# A minibinder against ATP synthase subunit delta

Target, ATP synthase subunit delta from Candidatus Kaiserbacteria (possibly a single domain): MDRLITTYAQLMLAYAPEKVRASMEKRGHGKLWKRTLRKALLLAGKSTARTEPVVILARESDKQKHAENIAKSGGAEARVAIDASIVGGFILQKGFSRIDRSYKTALHTLYKKVTA

Starting minibinder, 75 residues: SEEELERRVDAEIVEALRIINDGLVEAVEESGMPGAEEKKAALREAMEALEKRPTRRNALNVIGVNMRAMAALAQ

The predicted pose of the binder on its target:
Amino acid sequence: MDRLITTYAQLMLAYAPEKVRASMEKRGHGKLWKRTLRKALLLAGKSTARTEPVVILARESDKQKHAENIAKSGGAEARVAIDASIVGGFILQKGFSRIDRSYKTALHTLYKKVTA
Amino acid sequence: SEEELERRVDAEIVEALRIINDGLVEAVEESGMPGAEEKKAALREAMEALEKRPTRRNALNVIGVNMRAMAALAQ
Repeated sequence: MDRLITTYAQLMLAYAPEKVRASMEKRGHGKLWKRTLRKALLLAGKSTARTEPVVILARESDKQKHAENIAKSGGAEARVAIDASIVGGFILQKGFSRIDRSYKTALHTLYKKVTA
Repeated sequence: SEEELERRVDAEIVEALRIINDGLVEAVEESGMPGAEEKKAALREAMEALEKRPTRRNALNVIGVNMRAMAALAQ
């Protein structure tokens, strides 16, 4: 139990939390979500040096395309993870910090500005 | 209101839409999806109209065409 919760919490720190939650629900572990989140917050306060930054891209070729902006956001040394569902742009995760520069988020922000 | 739709959008917004629009044209090209040429043409046409006349109406149209291309790419 505690090992399982710690494993999920460590995955939340290293990977997208929403994907971890979906995996937990699929495996019948959804009831552990609150304890896992609490553990992840505790670990995040102590494990910043142990959690590698991750940049999420739709495809490998987008790394070079966004390299300057990724570096400006603090992701120059980040590990690359591929998630085609973002379609374009990048998402940088550093511990609990998330910088979302995906095209979907950018368009939503622009929609709000145009309609304000 | 029609008056609101004809108001100009800031050049910063037009540039941001150009960057996303160009990225989507490239993504559609790389995807090899059915109807890629039609989707690229729609993206380019909407962006050209916005650059010629930078109104809220044209910016919303670019956003809409961009979102449709994203939905197609996500399948």

The site was mostly helical, taking in target Y103, L107, L110, Y111 and V114, with V87 on a loop and K65 on another helix. The binder faced it mainly with helices 2 and 4. All structures and outcomes here were computed, and experiments might show something different. Each candidate was made from, and compared with, the working design, meaning the best one up to that point.

## The surface around target L110 and V114

For A59->V, the prediction was unchanged binding. Alanine and valine both rested against target V114 from binder helix 4. Binder I63 gained target L110, while binder V9 lost target V114 and binder R56 lost a backbone hydrogen bond. The extra bulk brought no net benefit, and the alanine stayed.

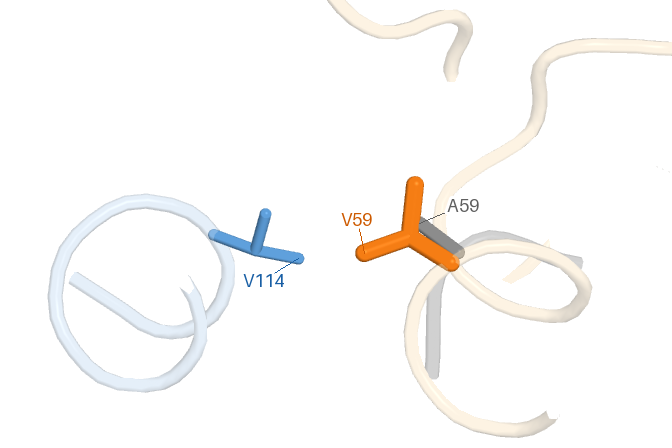
A59->V beside target V114, with the old side chain gray, the new one orange and the target blue. Here and below, any dashes link polar atoms that lie close in one sampled model; a bond that most other predictions lack is treated as absent in the text.

With I13->A, L17->E, A59->I and L73->I in place, the target was predicted to be engaged less well. Binder I13 had covered target L110 and V114, but alanine only grazed L110. Glutamate kept position 17 against that leucine, putting a charge beside a nonpolar surface, while the new isoleucines preserved their predecessors' contacts. Poorer cover of L110 was a plausible cause, though no replacement was tested alone. None was kept.

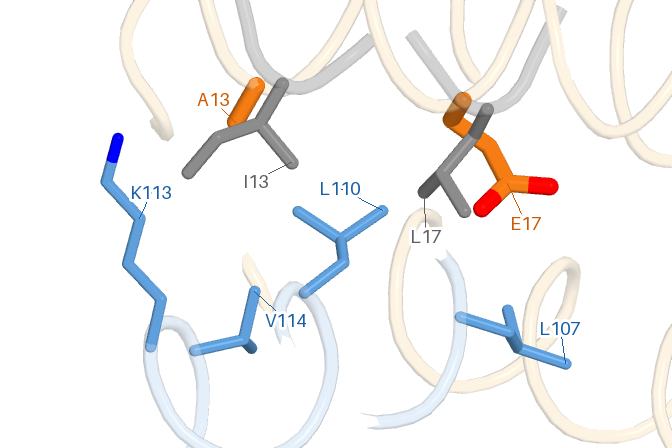
I13->A and L17->E near target L107, L110, K113 and V114.

The candidate carrying L17->F, I20->V, G23->N and L60->I fell far below the working design in predicted binding. Phenylalanine reached target V114 as well as L110, but binder I13 lost both. Valine at 20 only skimmed target Y103, A106 and L107, which isoleucine had lain against. Position 60 gave up target Y111, and asparagine at 23 pressed on target Y103. The blame could not be divided, and the set was dropped.

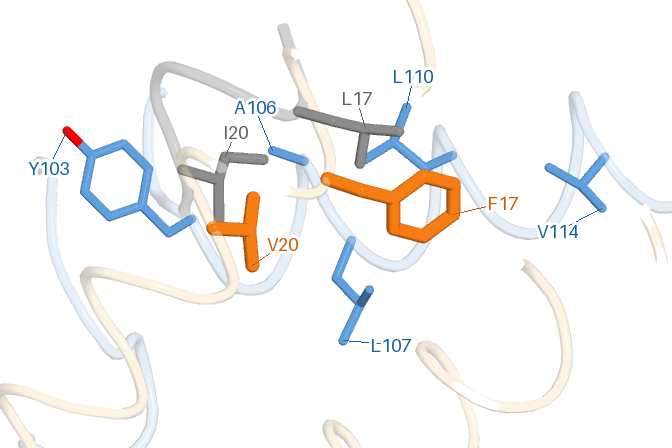
I20->V and L17->F with target Y103, A106, L107, L110 and V114.

## Target Y103 and the V87 loop

Owing to G23->L, the modelled complex weakened sharply. Glycine in helix 2 had only brushed target K65 and Y103. Leucine leaned on the tyrosine, but binder L24 lost that ring and binder E26 lost its salt bridge to K65. Together with the asparagine candidate, this suggested little room for a side chain here. Glycine stayed.

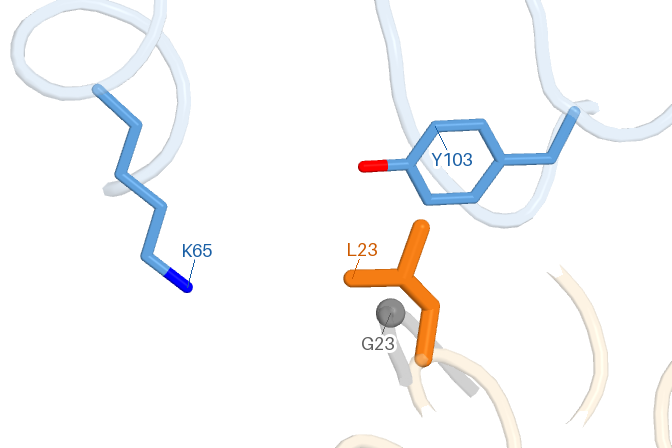
G23->L beside target K65 and Y103.

The call for A74->Q was that predicted binding rose. At the end of helix 4, alanine had hardly reached target V87. Glutamine lay against it and hydrogen-bonded to the backbone of target S85. A long side chain with an amide tip probably suited a spot offering both nonpolar surface and an exposed backbone group. Q74 entered the working design.

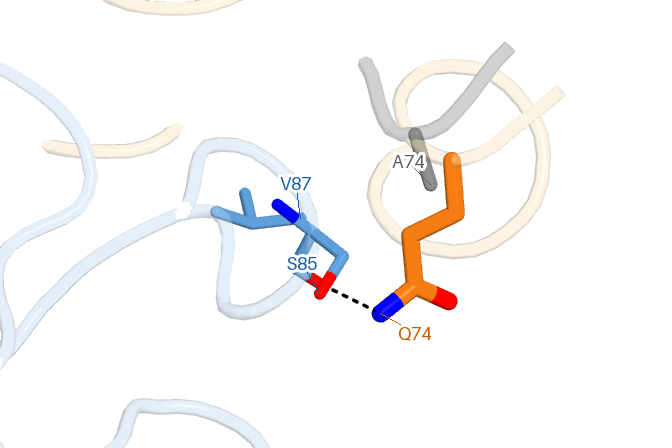
A74->Q with target S85 and V87.

With I19->P in place, the target was engaged better in the prediction. Neither residue had more than a glancing contact with target Y103. Elsewhere, binder E12 gained a salt bridge to target K113 and binder I20 lost target A106. Proline usually disrupts helices and may have shifted helix 2, but its own contacts did not explain the gain. It was carried forward.

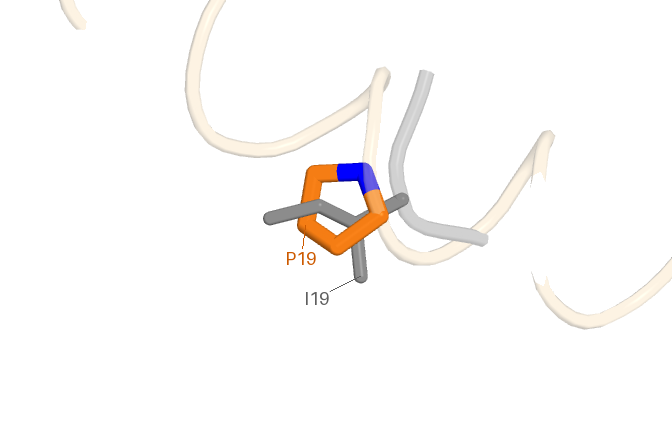
I19->P, with no target residue close enough to draw.

## The hydrophobic strip and its charged margins

The binder carrying A16->Q matched the working design in computed binding. Glutamine touched target L110 as alanine had. Binder I13 traded target V114 for K113, and the E12 salt bridge disappeared without evident cost, suggesting that it mattered little. Alanine was retained.

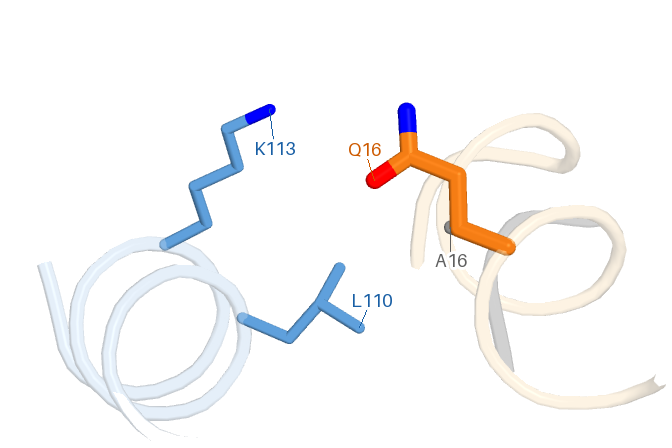
A16->Q near target L110 and K113.

After L60->M, the complex was predicted to weaken. Leucine in helix 4 had spanned target Y111 and V114, whereas methionine lay against V114 and T115. The longer, more flexible chain may have fitted this spot less well. The replacement was not kept.

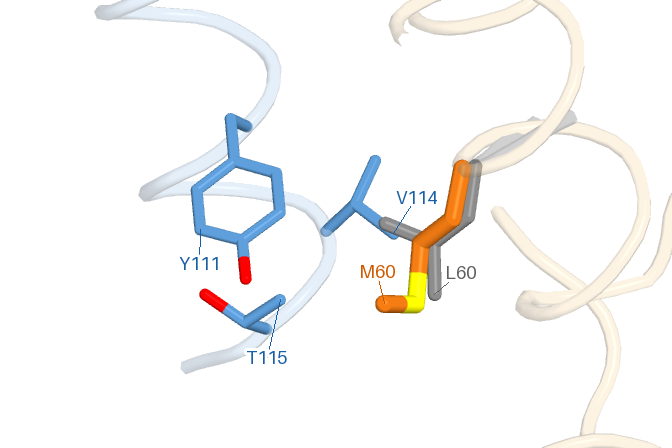
L60->M with target Y111, V114 and T115.

For E26->D, the computed call was flat. Aspartate is one carbon shorter than glutamate, yet it kept the salt bridge to target K65. Either acid apparently served, and glutamate remained.

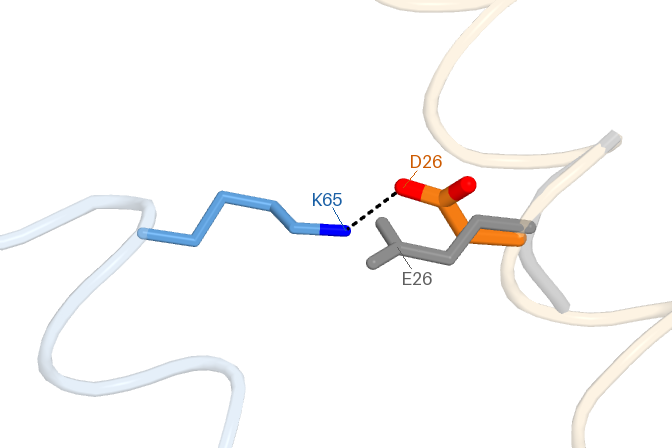
E26->D beside target K65.

With A27->I, R56->K, I63->L and M70->I in place, predicted engagement of the target improved. Alanine at 27 had only grazed target R59, while isoleucine settled against target V87 and Y103. Leucine at 63 added target L107 and V114 to the L110 and Y111 contacts of isoleucine. Lysine at 56 stayed on target V114 but lost arginine's backbone hydrogen bond, and position 70 kept target V87, Y103 and K104. Binder E26 also gained a salt bridge to target R59. Broader nonpolar cover was a likely explanation, though no single replacement could take the credit. All four were adopted.

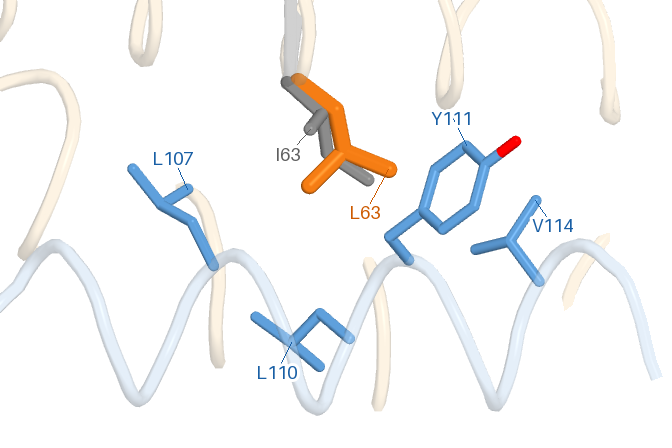
I63->L against target L107, L110, Y111 and V114.

## Side chains along the binder's helices

The candidate bearing I27->L underperformed the working design in predicted binding. Leucine kept target V87 but lost Y103, and the bridge from binder E26 to target R59 went too. Since the two side chains are isomers, shape was the likely reason: isoleucine, branching nearer the backbone, reached both the loop and the ring. I27 stayed.

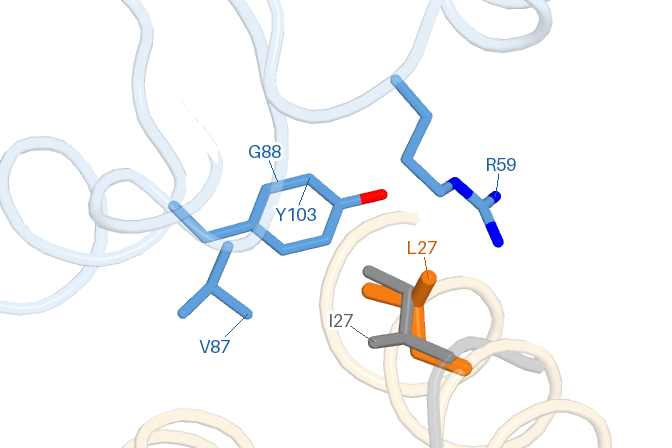
I27->L among target R59, V87, G88 and Y103.

Following L60->V, the modelled complex held about as before. Valine left target Y111 and only skimmed V114 and T115. Losing Y111 was therefore unlikely to explain the methionine result by itself, and this position seemed to tolerate a shorter chain better than a longer one. Leucine was retained.

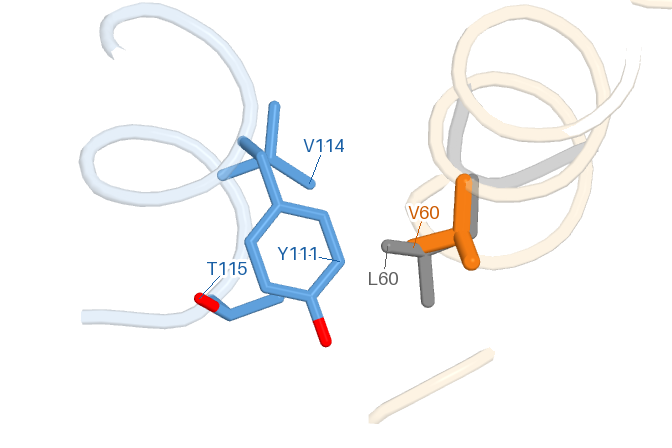
L60->V near target Y111, V114 and T115.

The prediction for E12->Y was level binding. Glutamate's salt bridge to target K113 gave way to tyrosine resting against the same residue. Lysine offers a hydrocarbon stem as well as a charge, which may explain why either partner sufficed. E12 remained.

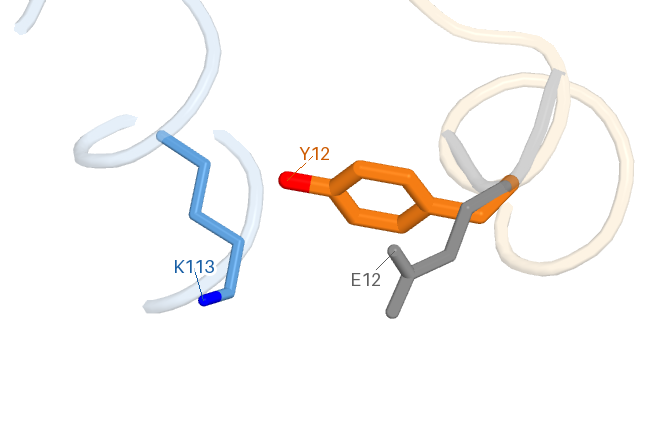
E12->Y beside target K113.

With L17->V in place, the target was predicted to be held about equally well. The smaller side chain still met target L110, although binder L63 lost target L107 and V114. Those two contacts were apparently dispensable in this setting. The working design kept leucine.

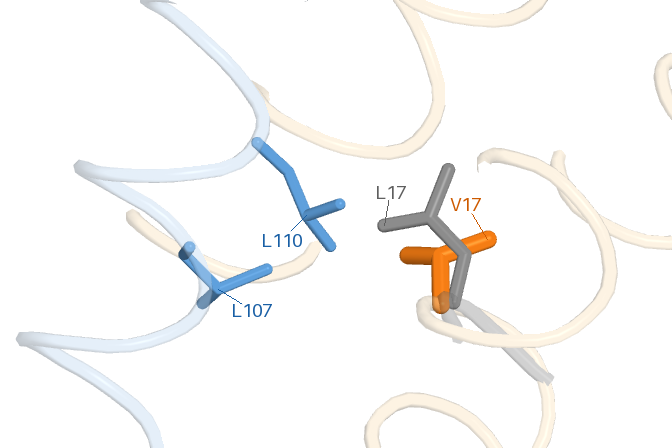
L17->V near target L107 and L110.

The binder carrying I20->Y, I27->M, L60->T and Q74->G did far worse than the working design in predicted binding. The original residues had touched target Y103, L107, V87, Y111 and V114 and supplied the hydrogen bond to target S85. The candidate could not be placed reliably on the target, so its new contacts were unknown. Tyrosine may have crowded the interface, and glycine had no side chain to make that bond, but the cause was unresolved. All four were discarded.

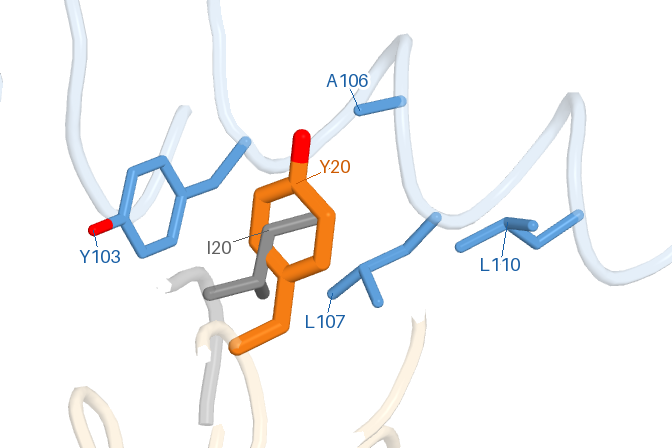
I20->Y with target Y103, A106, L107 and L110.

After E6->L, the computed complex was essentially as stable as before. This position in helix 1 had no consistent contact with the target as either residue, so the added hydrophobic surface had no partner. Glutamate stayed.

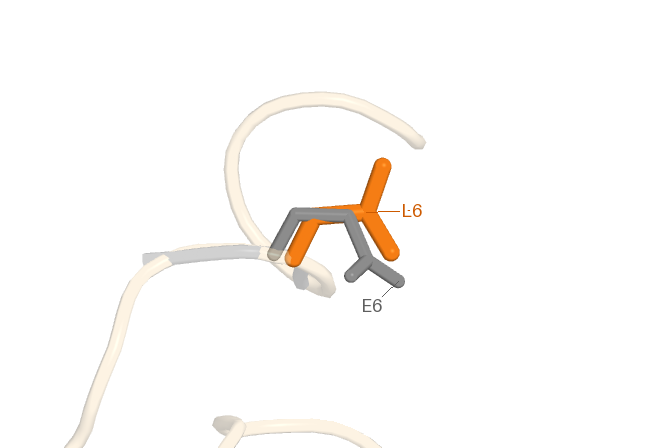
E6->L, with no target residue near enough to draw.

## The interface as a whole

The best design combined I19->P, A27->I, R56->K, I63->L, M70->I and A74->Q. Its predicted binding was far better than that of the start, and its interface was modelled with confidence.

Final sequence: SEEELERRVDAEIVEALRPINDGLVEIVEESGMPGAEEKKAALREAMEALEKRPTKRNALNVLGVNMRAIAALQQ

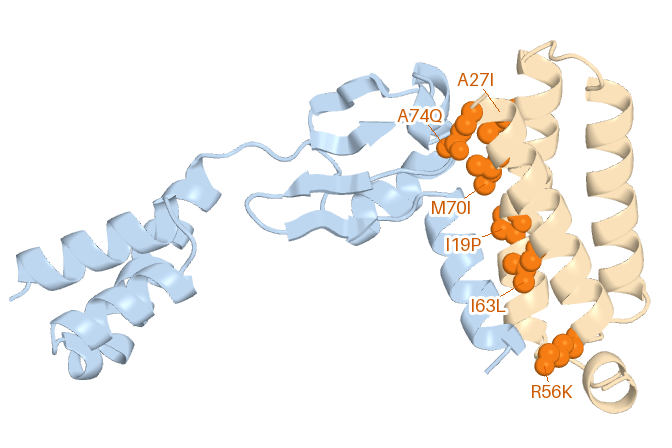
The final complex, with the target pale blue, the binder pale orange and side chains that differ from the start as orange spheres.

The predictions favored continuous nonpolar cover of the target from V87 and Y103 through L107, L110 and Y111 to V114. Mostly medium-sized aliphatic side chains supplied it: binder I13, L17, I20, L24 and I27 on helix 2, and L60, L63, M67, I70 and L73 on helix 4. The clearest preferences were isoleucine over leucine at binder position 27, glycine at 23, and glutamine at 74 to reach the backbone of target S85. Proline at 19 was also favored, for unclear reasons.

Binder acids at 12, 26 and 30 met target K113, K65 and R59 at the margins, although 12 accepted tyrosine and 26 accepted aspartate. Valine was tolerated at binder positions 17, 59 and 60. The predictions argued against bulk at 23 and methionine at 60 and, less certainly because those replacements came in groups, against shrinking I13 or resizing I20.